# Fitting a nanobody to a DUF3299 domain

How does a binder grip a surface where strands bearing aromatic and charged side chains meet loops rich in proline and glycine? It must cover nonpolar patches without leaving buried polar groups unpaired. Here the target is a DUF3299 domain-containing protein from Acetobacteraceae, and the binder is a nanobody.

Target: MTARMAAMFGLVLVAAGAAAAQEGELWEPATTTAMAITGRVTFAPDRITFGNRASLPLEPAGEIPNFRAEGQRVTAALYRVTEPANPVLLRGSRLCAQGRPVRAIVVWQPPPIGAAPPGPSRAMAAFSSQTTPQEAEAAGSCGTFHYEVPQPRGPR

Starting nanobody: QVQLVESGGGLVQPGGSLRLSCAASGFTINKATMYWVRQAPGKGPEWLSHMSAGTDDTKYTDSVKGRFTISRDNAKNTLYLQMNSLKPDDTAVYYCVAYLLLPNFGTYWGQGTQVTVSS

Numbering is sequential along each chain, without antibody conventions. Nothing here has been made or tested: all structures and binding effects are predictions. Each mutant is built on the running best, initially the starting nanobody, and its mutations carry forward only if it takes over that role.

## Mutant 1

Problem: For predicted binding, is F to D at position 105, in CDR3, an improvement or a regression?

Solution: A large regression. The binder's F105 rests against target E25, F43, P45 and R122, whereas the mutant has no reliable placement. Aspartate probably fails by removing nonpolar cover and bringing negative charge near E25.

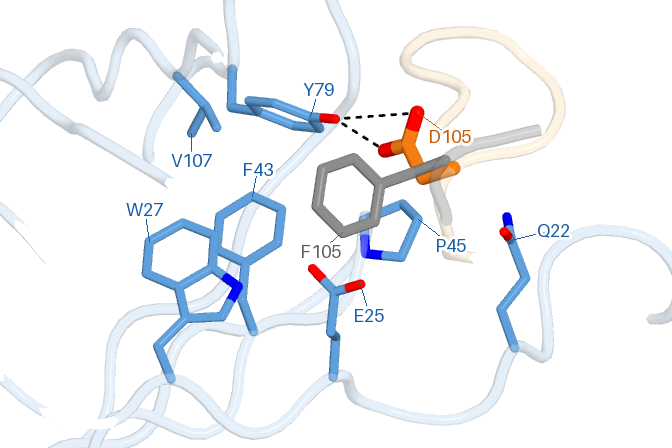
F to D at position 105 near target E25, F43 and P45, with the old side chain gray, the new one orange and target residues blue. Each close-up shows one of several predicted models, with close polar atoms joined by dashes; only those that persist from model to model count as bonds in the text.

## Mutant 2

Problem: True or false: Y to V at position 99, in CDR3, leaves predicted binding about equal?

Solution: False; it is predicted to bind better and becomes the running best. Valine keeps tyrosine's contacts with target Q109 and P120 but releases R122, which now hydrogen-bonds to the backbone of binder L100 and G106. Removing the ring may give that arginine room to reach the loop.

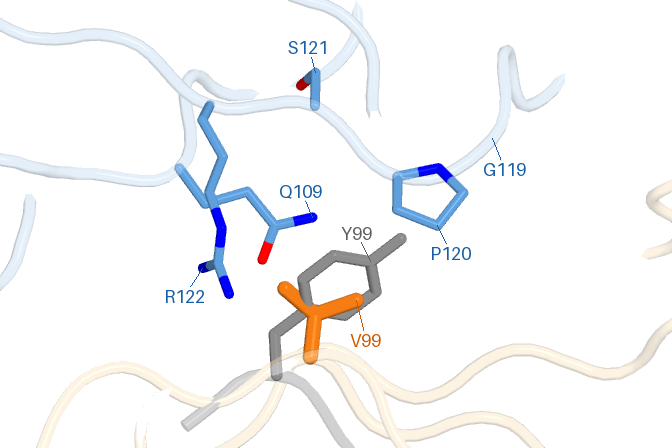
Y to V at position 99, with target Q109, P120 and R122.

## Mutant 3

Problem: Consider F to S at position 105 with T to V at position 107, both in CDR3. Does predicted binding rise, fall or hold?

Solution: It falls sharply, and the model cannot settle on a complex. Serine offers little to target W27 and F43, while valine lacks the hydroxyl that binder T107 presents to target E25. Either loss could be responsible.

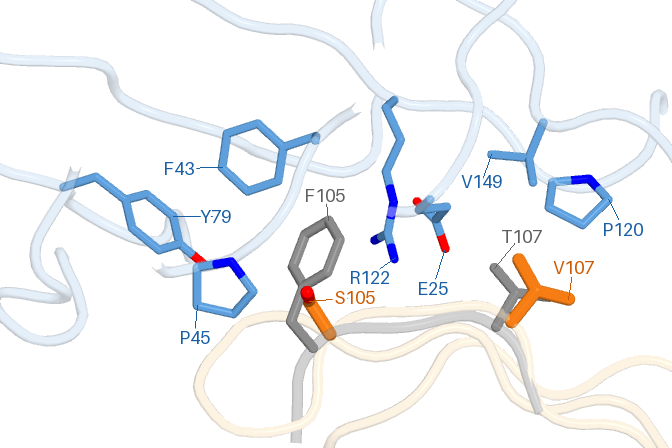
F to S at position 105 and T to V at position 107, overlaid on the earlier pose near target E25, F43 and R122.

## Mutant 4

Problem: With H to W at position 50, in CDR2, and F to L at position 105, is modelled binding tighter or looser?

Solution: Tighter, so both carry forward. Histidine touches target P112 and P117; tryptophan lies against P111 and P112, a pairing that suits a broad aromatic face. Leucine keeps target E25, W27 and F43, exchanging P45 and R122 for V107. Neither mutation can take sole credit.

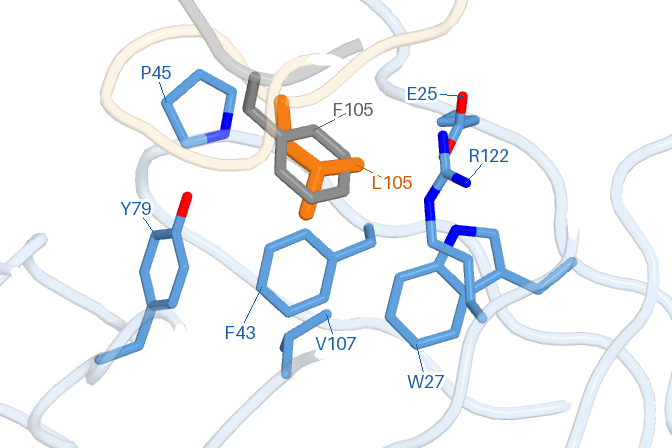
F to L at position 105, with target E25, W27, F43 and V107.

## Mutant 5

Problem: Is L to V at position 101, in CDR3, worth synthesizing for tighter binding?

Solution: Probably not; predicted binding is about unchanged, and the running best stays. Valine keeps target W108 and gains A77, but loses V107 and the backbone hydrogen bond to Y79. Binder L100 and G106 recover bonds to target R122 that mutant 4 had lost, so the exchanges may cancel.

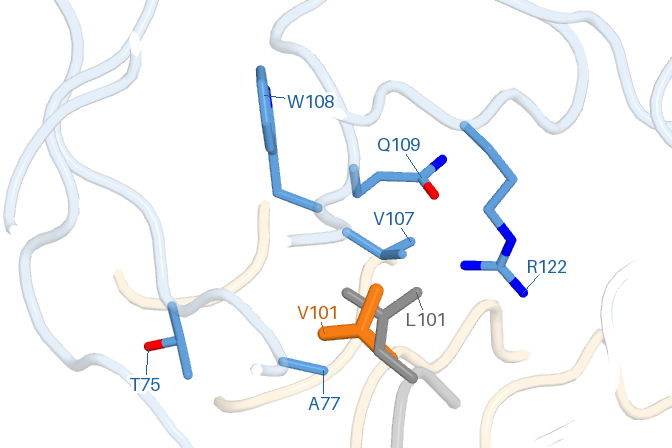
L to V at position 101, with target A77, V107 and W108.

## Mutant 6

Problem: Could V to I at position 99 with G to S at position 106, in CDR3, tighten the predicted hold?

Solution: No, the modelled hold is far looser, with no dependable pose. Binder V99 sits against target Q109 and P120, and G106 grazes E25 and R122. Both replacements add bulk, so crowding is plausible at either position.

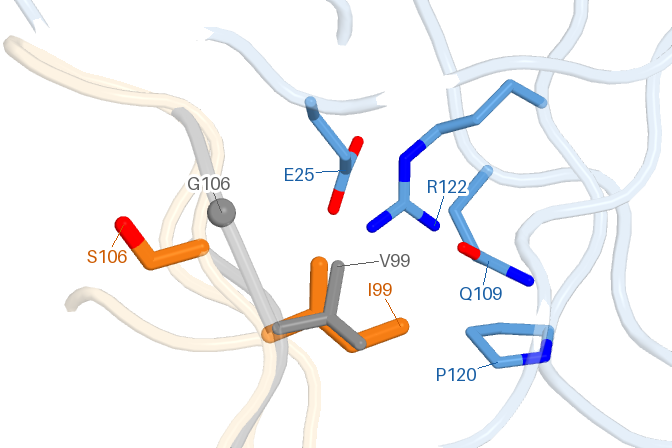
V to I at position 99 and G to S at position 106, near target E25, Q109, P120 and R122.

## Mutant 7

Problem: Is L to M at position 105 a predicted improvement or regression?

Solution: Neither; it performs on par, and leucine stays. Methionine meets the same target residues, E25, W27, F43 and V107, suggesting that this patch accepts different sizeable nonpolar chains. Binder T107 loses its hydrogen bonds to target E25 without an evident net cost.

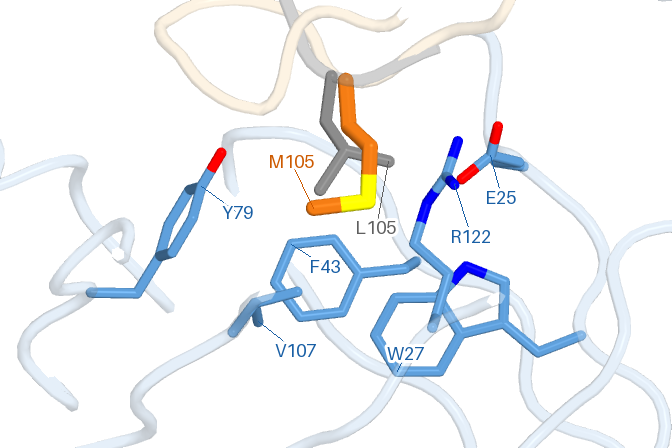
L to M at position 105, with target E25, W27, F43 and V107.

## Mutant 8

Problem: True or false: Y to V at position 35, in CDR1, with Y to R at position 108, in CDR3, leaves computed binding about equal?

Solution: False; computed binding is worse. Binder Y35 hydrogen-bonds to target Q109 and leans on P120, but valine makes no lasting contact and the pose shifts. Binder position 108 stays clear of the target either way, making the shortened side chain at 35 the likelier cause.

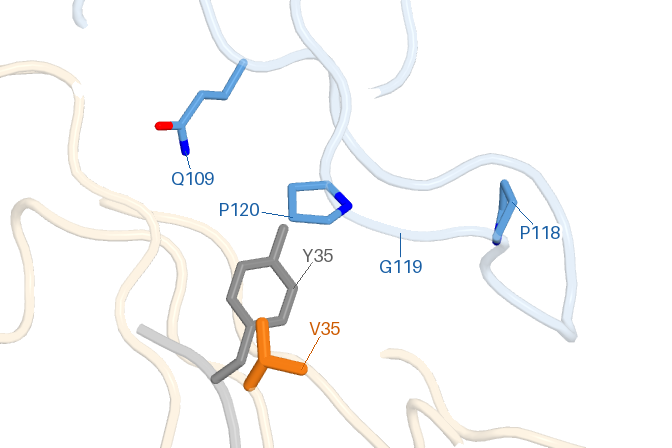
Y to V at position 35, with target Q109, G119 and P120.

## Mutant 9

Problem: Consider T to V at position 33, in CDR1, with P to R at position 103, in CDR3. Do they raise, lower or preserve predicted binding?

Solution: They raise it, and both join the running best. Valine rests on target Q109, which threonine only brushes. Proline skims target P45, P60 and Y79, while arginine finds no stable partner. These modest changes do not clearly explain the gain.

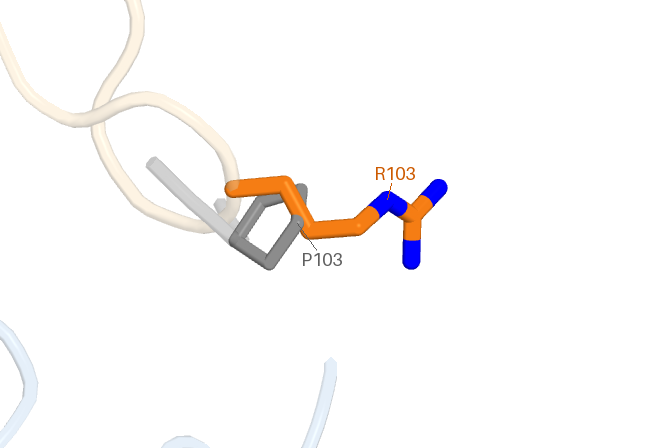
P to R at position 103, with no target residue close enough to be drawn.

## Mutant 10

Problem: Is binding predicted to be tighter or looser with G to K at position 54 and T to G at position 55, in CDR2, plus L to V at position 101?

Solution: Tighter, and all three carry forward. Lysine reaches target N66 with a hydrogen bond unavailable to glycine's bare side, while binder position 55 stays out of contact. Binder V101 moves onto target A77, and the backbone of binder L100 and G106 again engages target R122. Since valine alone was neutral earlier, the CDR2 pair probably contributes.

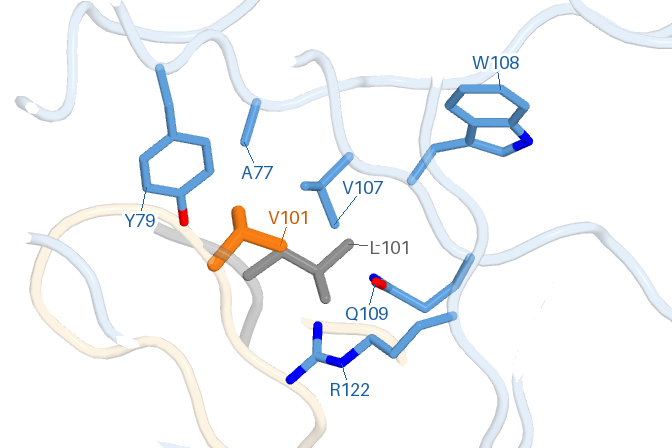
L to V at position 101, with target A77, Y79 and R122.

## Mutant 11

Problem: For tighter binding, is W to F at position 50 with L to E at position 100, in CDR3, worth making?

Solution: No; predicted binding is far worse, and no trustworthy complex emerges. Phenylalanine offers less surface to target P111 and P112. Binder L100 bonds to target R122 through its backbone, so an acidic side chain need not gain a salt bridge. The two effects cannot be separated.

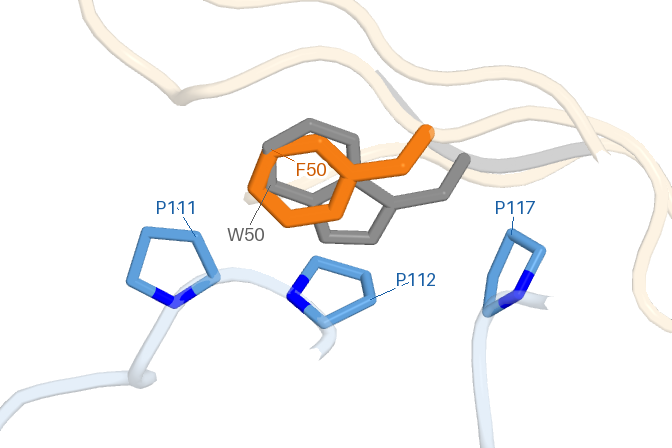
W to F at position 50, near target P111, P112 and P117.

## Mutant 12

Problem: Could V to T at position 33 with K to G at position 54 give a tighter modelled hold?

Solution: No, a much looser one is predicted. Binder T33 and Y35 gain hydrogen bonds to target Q109, but glycine gives up lysine's bond to target N66. That link may matter, though the contacts hardly account for so large a drop.

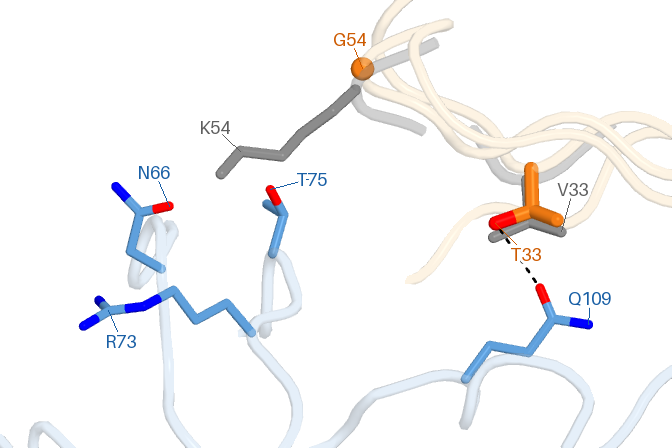
V to T at position 33 and K to G at position 54, with target N66 and Q109.

## Mutant 13

Problem: Does Y to W at position 35 improve or worsen predicted binding?

Solution: It worsens it greatly. Tyrosine covers target G119 and P120, and tryptophan extends to P112, P117 and P118 as well. However, binder L102 loses its backbone bond to target Y79, and binder L105 leaves target R122. The larger ring may disturb how CDR3 sits, despite touching more of the target.

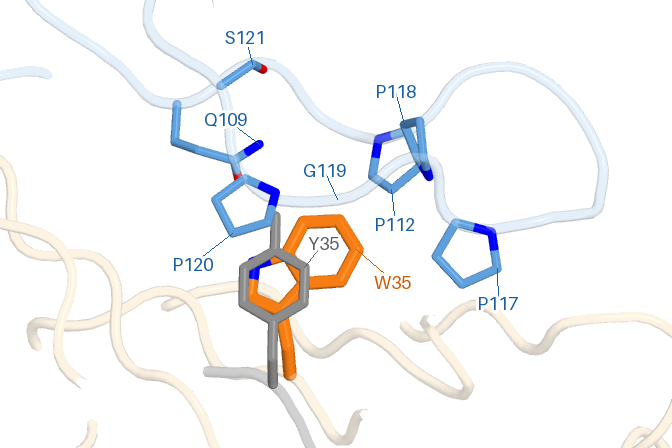
Y to W at position 35, with target P112, P117, P118, G119 and P120.

## Mutant 14

Problem: True or false: V to L at position 101, G to V at position 106 and T to S at position 107 together leave predicted binding about equal?

Solution: False; it is predicted to be far worse, with the binder's placement uncertain. Leucine has served at 101 before, so suspicion falls on the others. Valine may crowd the backbone bond from binder G106 to target R122. Serine keeps a hydroxyl for target E25 but lacks threonine's methyl, which may support contact with target P120.

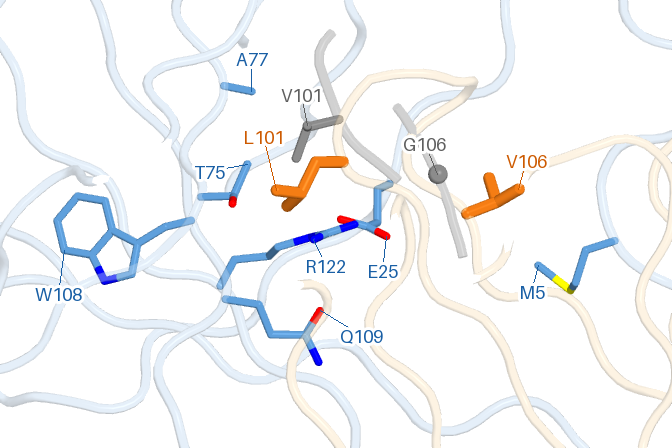
V to L at position 101 and G to V at position 106, near target E25, A77 and R122.

## Mutant 15

Problem: Consider Y to T at position 35 with L to D at position 102, in CDR3. What happens to computed binding?

Solution: It drops steeply, leaving no credible pose. Threonine removes the ring lying on target G119 and P120. Aspartate puts charge where leucine covers target P60, G62 and A77, close to acidic E63. Both could plausibly hurt.

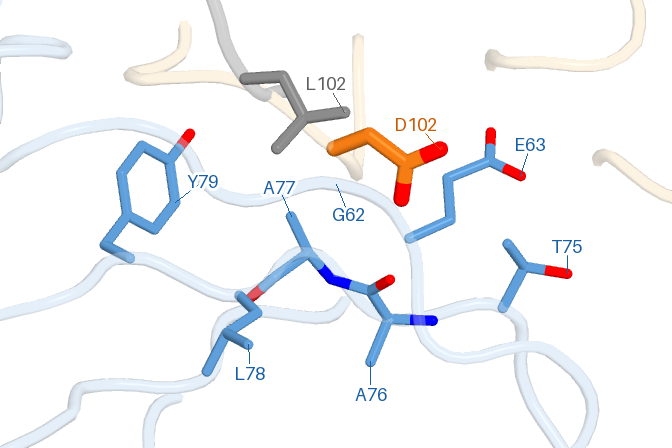
L to D at position 102, overlaid on the earlier pose near target G62, E63, A77 and Y79.

## Mutant 16

Problem: With L to M at position 100 and G to L at position 106, is the expected binding tighter or looser?

Solution: Far looser in the prediction. Binder M100 keeps the backbone bond to target R122, but L106 loses it and only skims target E25 and R122. The salt bridge from binder K31 to target E63 also disappears. Bulk at 106 is the likelier culprit, though it is never tested alone.

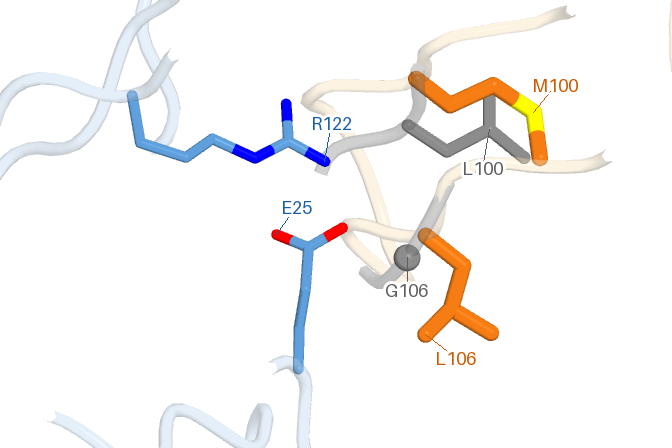
G to L at position 106 and L to M at position 100, with target E25 and R122.

## What this target asks of a binder

The best design overall is mutant 10, predicted to bind far better than the start through a confidently modelled interface. Its new residues are V33, W50, K54, G55, V99, V101, R103 and L105.

Final nanobody: QVQLVESGGGLVQPGGSLRLSCAASGFTINKAVMYWVRQAPGKGPEWLSWMSAKGDDTKYTDSVKGRFTISRDNAKNTLYLQMNSLKPDDTAVYYCVAVLVLRNLGTYWGQGTQVTVSS

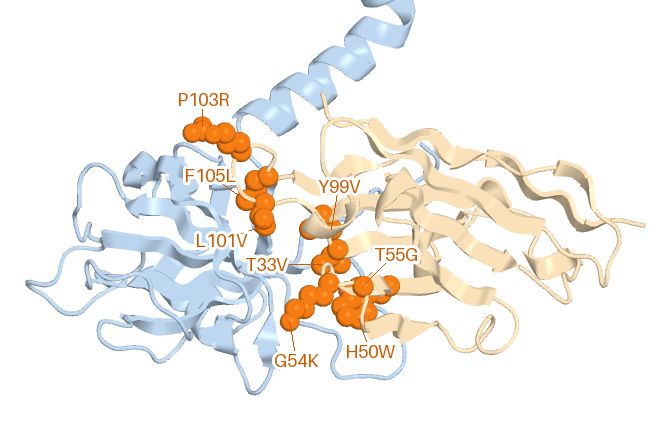
The whole final complex, with the target pale blue, the binder pale orange and side chains that differ from the start as orange spheres.

CDR3 carries much of the interface. The predictions favor a sizeable nonpolar side chain at binder position 105, leucine or methionine, against target F43, and compact valine at 99. They support keeping binder L102 over target P60 and A77, and T107 paired with target E25. Binder G106 appears to need its small size near target R122: every replacement fares badly, although each comes with other mutations.

Against the target's proline-rich loop, the predictions favor the binder's aromatic Y35 and W50, alongside framework W47. Binder K31 and K54 supply polar links to target E63 and N66.

The predictions argue against aspartate at binder position 105 and probably 102, added bulk at 106, and enlarging or shrinking Y35. Extra contacts at one position are no guarantee of better predicted binding when others are lost.